# Shaping a nanobody to the strand surface of a Micrococcales regulatory protein

A surface that mixes oily and charged side chains poses a double problem: a binder must displace water from the former without leaving the latter stranded. The target here, a regulatory protein from Micrococcales (possibly a single domain of it), presented such a site, with valines, leucines and glutamates on its strands and an arginine and an aspartate in the adjoining loops.

Target sequence: MRQIPVDQAALGGLVAVGVRPKMIRPDGGQGEPHQKGNADGLPVWSVEVLRRGDAEEASELLNVSVASSTRPEADGPVTFSGLAGIPWNFNGKSGVAFVAAGVSPASGSGRQGSKPGAEG

Starting nanobody: EVQLVESGGGLVQPGGSLRLSCVGSGRGIPFVLSGWYRQAPGQEPEFLARILESGSTSYADSVKGRFTISRDLAKSTVYLQMDYLKPEDTAVYYCNALPESELRLAWGQGTQVTVSS

Residues are numbered sequentially along each chain, not by an antibody scheme. All structures described here were predicted by computation, and all outcomes were calculated from their interfaces rather than measured.

At the start, the binder's CDR1 loop placed V32 on target L50 and L33 on target V17. In CDR2, binder R50 paired with target E48, and binder L52 lay against target E60 and L61. CDR3 reached target V17, R52, D75 and P77, while framework residues E44 and F47 met target R71 and R20, respectively. Each trial was made from, and compared with, the working design, meaning the best found up to that point.

## 1. S54N + L105F

Combining S54N in CDR2 with L105F in CDR3 gave a poorer predicted binder, and neither was kept. Binder S54 had only grazed target A58, whereas L105 had rested on target V17. The variant could not be placed reliably. A rigid ring may have fitted badly beside the valine, but the two mutations were not separated.

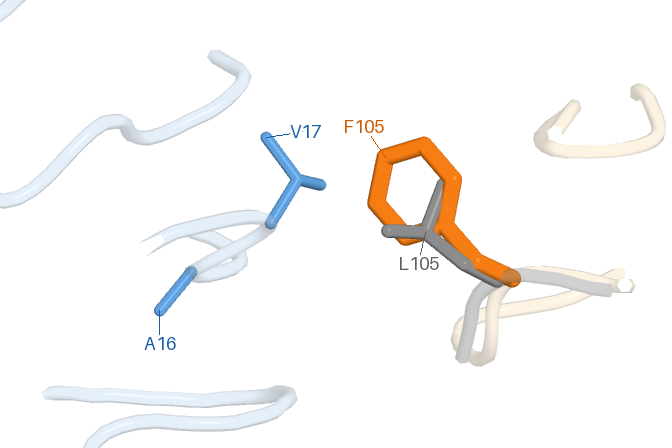
L105F near target A16 and V17, with the variant laid onto the earlier pose; the old side chain is gray, the new one orange and the target residues blue. The close-ups each come from a single predicted structure, whose polar contacts are dashed; the text goes by what most predictions agree on, which may be fewer bonds.

## 2. P30S + V32I

Computed binding held about level with P30S + V32I in CDR1, so the starting design stayed. Neither proline nor serine at binder position 30 engaged the target steadily. Isoleucine, one carbon larger than valine, kept the contact with target L50 and also reached target R52, without a net benefit to the pair.

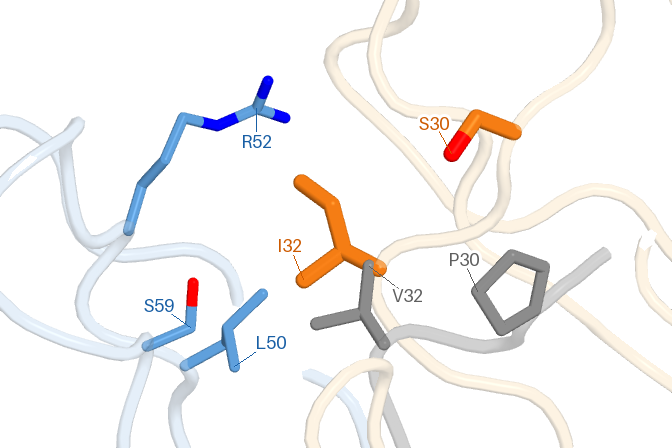
V32I and P30S, with target L50, R52 and S59.

## 3. S54T + L98F

With S54T in CDR2 and L98F in CDR3, computed binding went down and the pair was dropped. Both original residues had been marginal contacts, S54 with target A58 and L98 with target L50 and R52. No dependable pose emerged, leaving it open whether the branched threonine or the bulky phenylalanine was harder to accommodate.

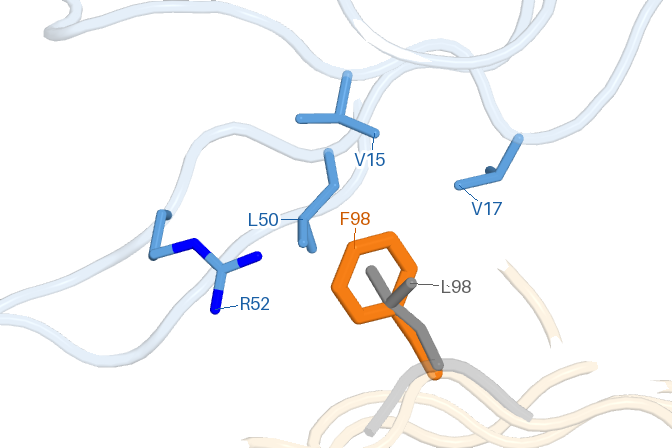
L98F laid onto the earlier pose, with target V15, V17, L50 and R52.

## 4. L98D + E100D

The CDR3 pair L98D + E100D made a far poorer predicted binder and was discarded. Binder L98 had sat at the edge of target L50 and R52, and E100 had formed a backbone hydrogen bond to that arginine. Aspartates might seem natural partners for it, yet the variant's position was uncertain. Plausibly, a carboxylate at 98 was costly to strip of water beside a leucine, although shortening residue 100 may also have mattered.

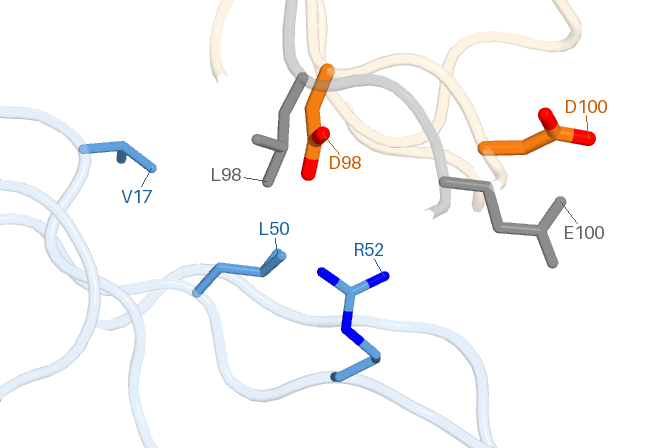
L98D and E100D laid onto the earlier pose, with target V17, L50 and R52.

## 5. R50E + L52D

R50E + L52D, both in CDR2, sent computed binding sharply down and were not retained. Binder R50, though close to the like charge of target R20, had formed a salt bridge with target E48 and leaned on target L61. Binder L52 had covered target E60 and L61. The variant had no trustworthy pose; repulsion between the new acids and the target's glutamates, together with lost nonpolar contact, is a likely explanation.

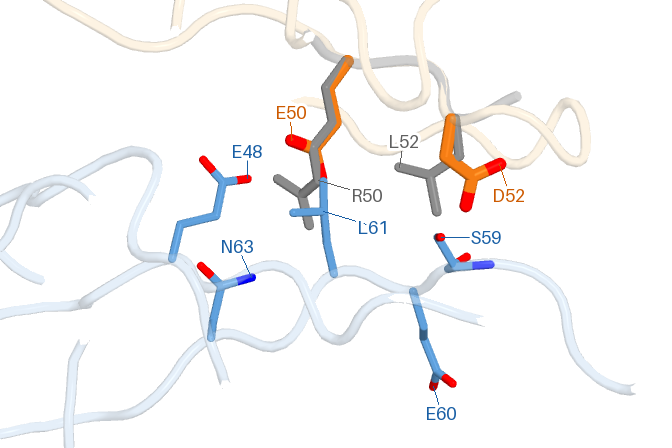
R50E and L52D laid onto the earlier pose, with target E48, E60 and L61.

## 6. S54T

On its own, S54T in CDR2 left computed binding essentially unchanged, and serine was retained. Threonine brushed target A58 just as serine had. This tolerance points to L98F as the probable cause of the decline in trial 3.

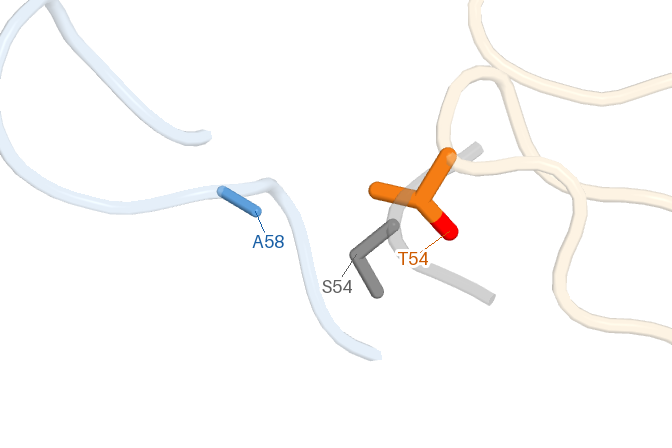
S54T beside target A58.

## 7. L52F + L103T

A poorer predicted binder came from L52F in CDR2 with L103T in CDR3, so both leucines stayed. Binder L52 had lain on target E60 and L61, and L103 on the ring of target P77. The new contacts could not be established. Either added bulk at 52 or a shorter, more polar side chain at 103 could have spoiled the fit.

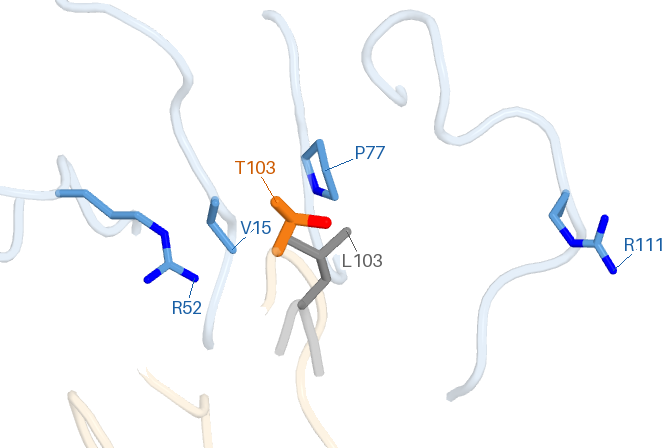
L103T, with target V15, R52, P77 and R111.

## 8. V32L

The single CDR1 mutation V32L produced a better predicted binder, which became the working design. Where valine had touched only target L50, leucine spanned target L50 and R52. Elsewhere, binder L103 gained contact with target V15, and binder E102 lost its backbone hydrogen bond to target R52.

Isoleucine had reached the same residues in trial 2, alongside P30S, so reach alone does not explain the gain. Leucine branches farther from the backbone, and that shape may have settled more comfortably against the target.

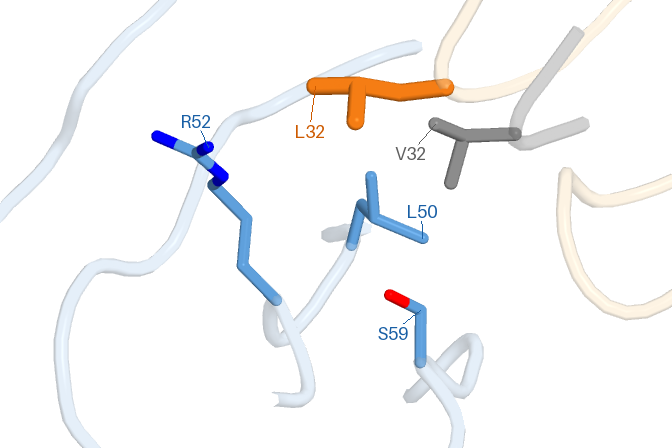
V32L, with target L50, R52 and S59.

## 9. L103R + R104T

Computed binding fell steeply with L103R + R104T in CDR3, and the working design stood. Binder L103 had nestled against target V15 and P77, while R104 had held target D75 through a salt bridge and a hydrogen bond to its backbone. No reliable arrangement was found for the variant. The pair probably put a charge on an oily patch while removing the one that had complemented the aspartate.

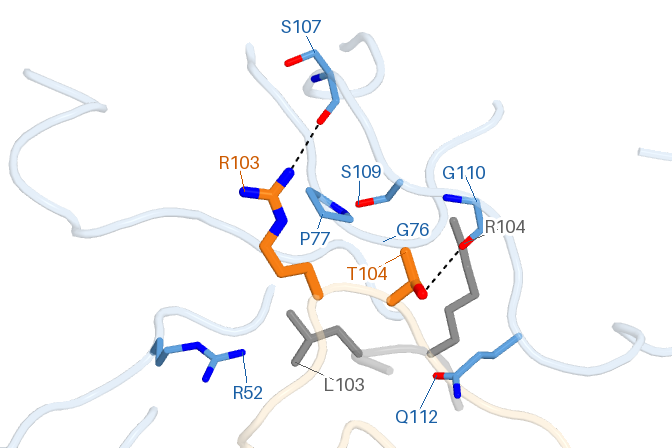
L103R and R104T, with nearby target residues including R52, G76 and P77.

## 10. L105Y

L105Y alone, in CDR3, yielded a much poorer predicted binder and was rejected. Leucine had rested on target V17; with tyrosine, the complex could not be modelled with confidence. Taken with the phenylalanine of trial 1, this suggests that an aromatic ring is ill suited to the position. Burying the hydroxyl may have added a further cost.

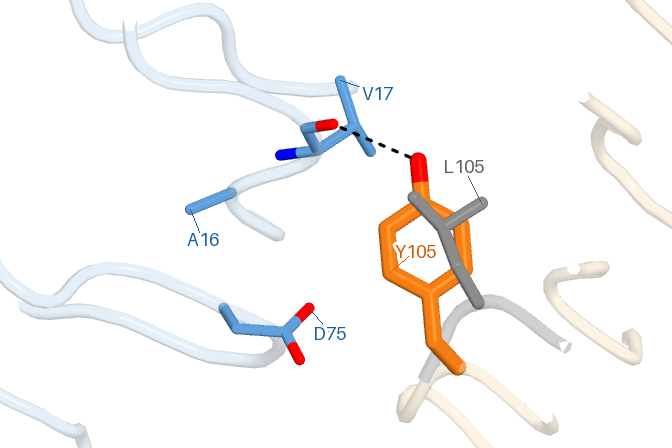
L105Y, with target A16, V17 and D75.

## 11. L98I + E102S

With L98I + E102S in CDR3, computed binding went up, and both were carried forward. Binder residue 98 lay against target V15 before and after, and residue 102 had no lasting contact in either form. The nanobody shifted, however, bringing its L103 onto target R52 and drawing its L105 back from target V17. The unchanged local contacts do not explain the gain; altered branching or the removal of a charge may have reseated the loop.

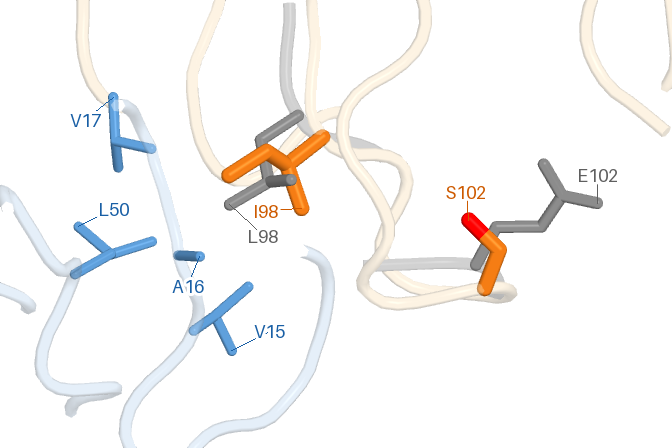
L98I and E102S, with target V15, A16, V17 and L50.

## 12. I98V + L103F

The CDR3 mutations I98V + L103F lowered computed binding greatly and were set aside. In a shifted pose, binder residue 98 moved from target V15 to L50. Phenylalanine at 103 spread over target G13, L14, V15, L50 and R52 but left P77. Binder Y37 gained a hydrogen bond to the backbone of target V17 and L105 returned to that valine, while R104 lost its salt bridge with target D75. The wider contact apparently did not repay the disturbance to the loop.

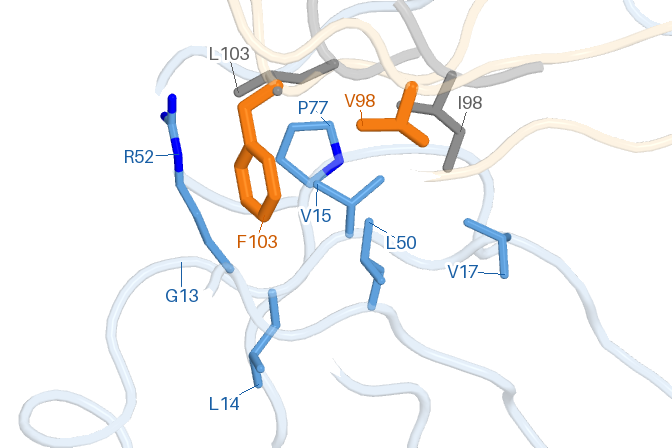
L103F and I98V, with target G13, L14, V15, V17, L50, R52 and P77.

## 13. R104N + L105I

R104N + L105I in CDR3 gave a poorer predicted binder and was not adopted. Arginine had paired with target D75 and hydrogen-bonded to the backbone of target R111; the short, neutral asparagine merely skimmed target P77, S109 and R111. Isoleucine at 105 found target V15 and G76.

Other contacts were traded as well. Among them, binder E100 recovered its backbone hydrogen bond to target R52, while L33 left target V17 and L103 left target P77. Losing the charge pair at D75 is a reasonable, though unisolated, cause of the decline.

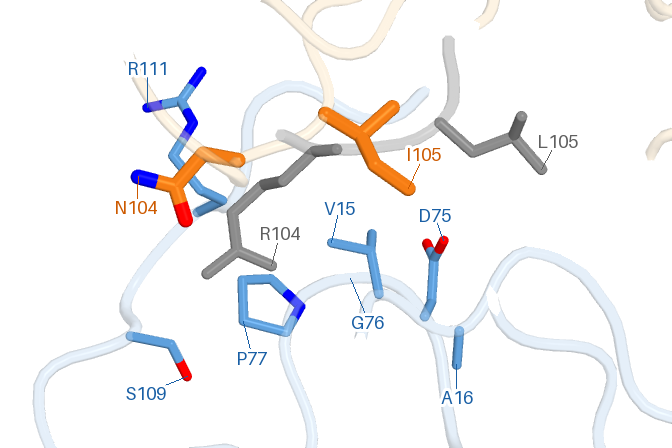
R104N and L105I, with target residues including V15, D75, G76, P77 and R111.

## 14. L32D

Introducing L32D into CDR1 drove computed binding far down, and leucine was kept. It had covered target L50 and R52, whereas the aspartate variant had no well-defined pose. Despite the arginine's charge, this spot seems to call for hydrocarbon, consistent with the tolerance of valine and isoleucine and the advantage of leucine.

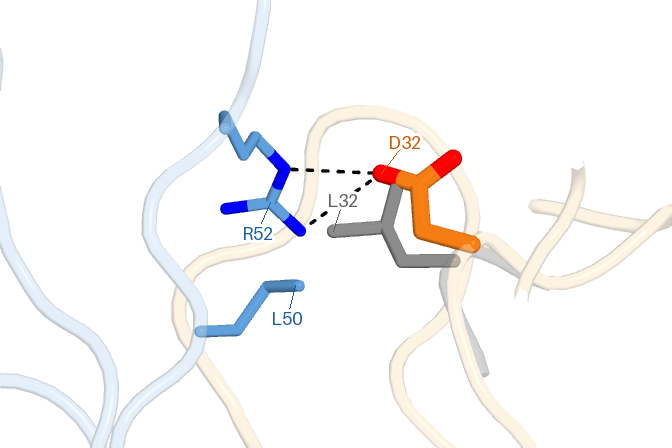
L32D beside target L50 and R52.

## 15. P30K + S54G

P30K in CDR1 with S54G in CDR2 made a better predicted binder, the new working design. Neither original residue had been in steady contact, nor was the glycine. The lysine lay near target R52, a pairing of like charges that would ordinarily be unfavorable.

Around it, however, binder E53 gained a salt bridge to target R52, E100 settled against the same arginine, and R104 met target G76. Binder E44 lost its bridge to target R71, and L103 withdrew from target R52. Removing a proline and adding a glycine both loosen the backbone, which may have allowed this rearrangement, but neither can be credited alone.

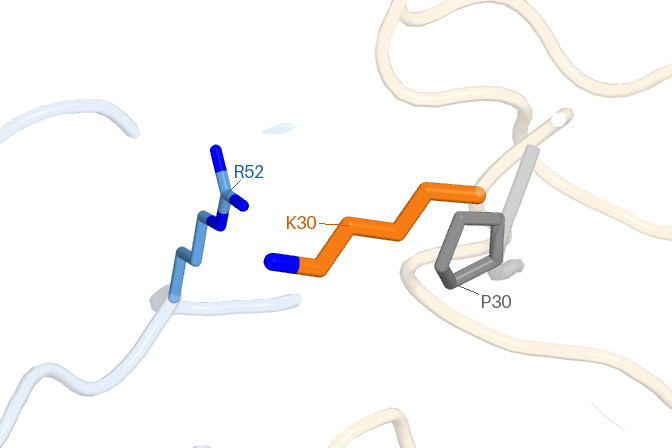
P30K beside target R52.

## 16. E53Y + L105M

There was no appreciable change in computed binding with E53Y in CDR2 and L105M in CDR3, so the working design remained. Tyrosine gave up the salt bridge to target R52 and found no stable partner. Flexible methionine lay against target V17, which leucine had only grazed. Binder K30 and E100 moved off target R52 as L103 returned to it. These gains and losses may have cancelled.

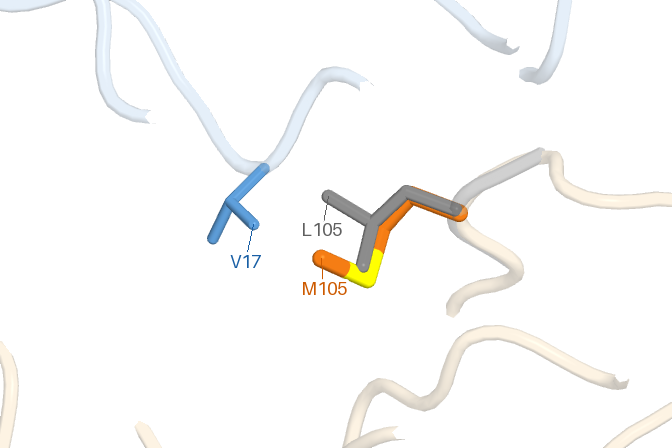
L105M beside target V17, with the old binder laid onto the new pose.

## 17. E100Y + L103F

The CDR3 pair E100Y + L103F proved a far poorer predicted binder and was not kept. Binder E100 had lain along target R52 and formed a salt bridge with it; tyrosine made no steady contact, and the bridge from binder E53 vanished too. Phenylalanine at 103 kept target P77 and added target V15 and R52. Its extra contact seemingly could not compensate for depriving the arginine of its acidic partners.

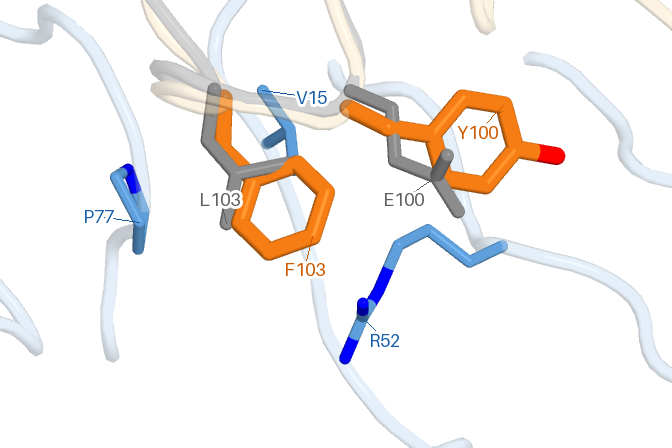
L103F and E100Y, with target V15, R52 and P77.

## The resulting design

The best design overall was that of trial 15, carrying P30K + V32L + S54G + L98I + E102S. It was a far better predicted binder than the starting nanobody, with a confidently modelled interface.

Final sequence: EVQLVESGGGLVQPGGSLRLSCVGSGRGIKFLLSGWYRQAPGQEPEFLARILEGGSTSYADSVKGRFTISRDLAKSTVYLQMDYLKPEDTAVYYCNAIPESSLRLAWGQGTQVTVSS

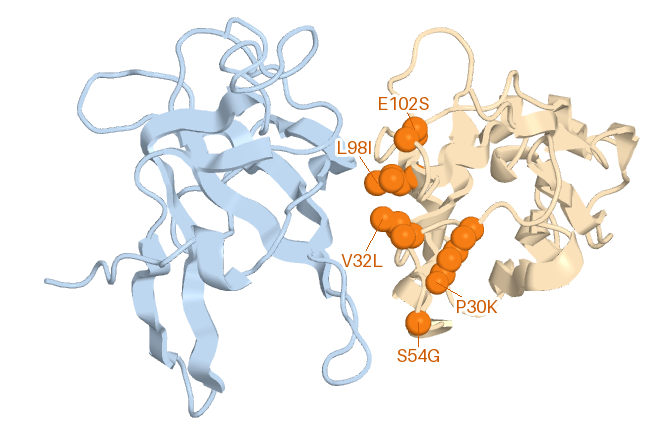
The whole final complex, with the target pale blue, the binder pale orange and the side chains that differ from the start as orange spheres.

## What this target wants from a binder

The predictions favor aliphatic side chains on the target's nonpolar surface: binder L32 on target L50 and R52, L33 on target V17, L52 on target S59 and L61, I98 on target V15, and L103 on target P77. Of these, only leucine at 32 was shown to help by a single mutation.

Around that core, they favor complementary charges: binder R50 against target E48, R104 against target D75, and E100 and E53 around target R52, although E53 was replaceable when accompanied by L105M. Binder positions 30, 54 and 102 offered room for variation.

They disfavor acids at binder positions 32 and 98 or at 50 and 52 together, polar replacements at 103, loss of the arginine at 104, and aromatic rings at 98, 103 or 105. Most of these warnings rest on paired mutations. Across the trials, predicted binding appeared to depend more on matching shape and preserving charge pairs than on touching more of the target.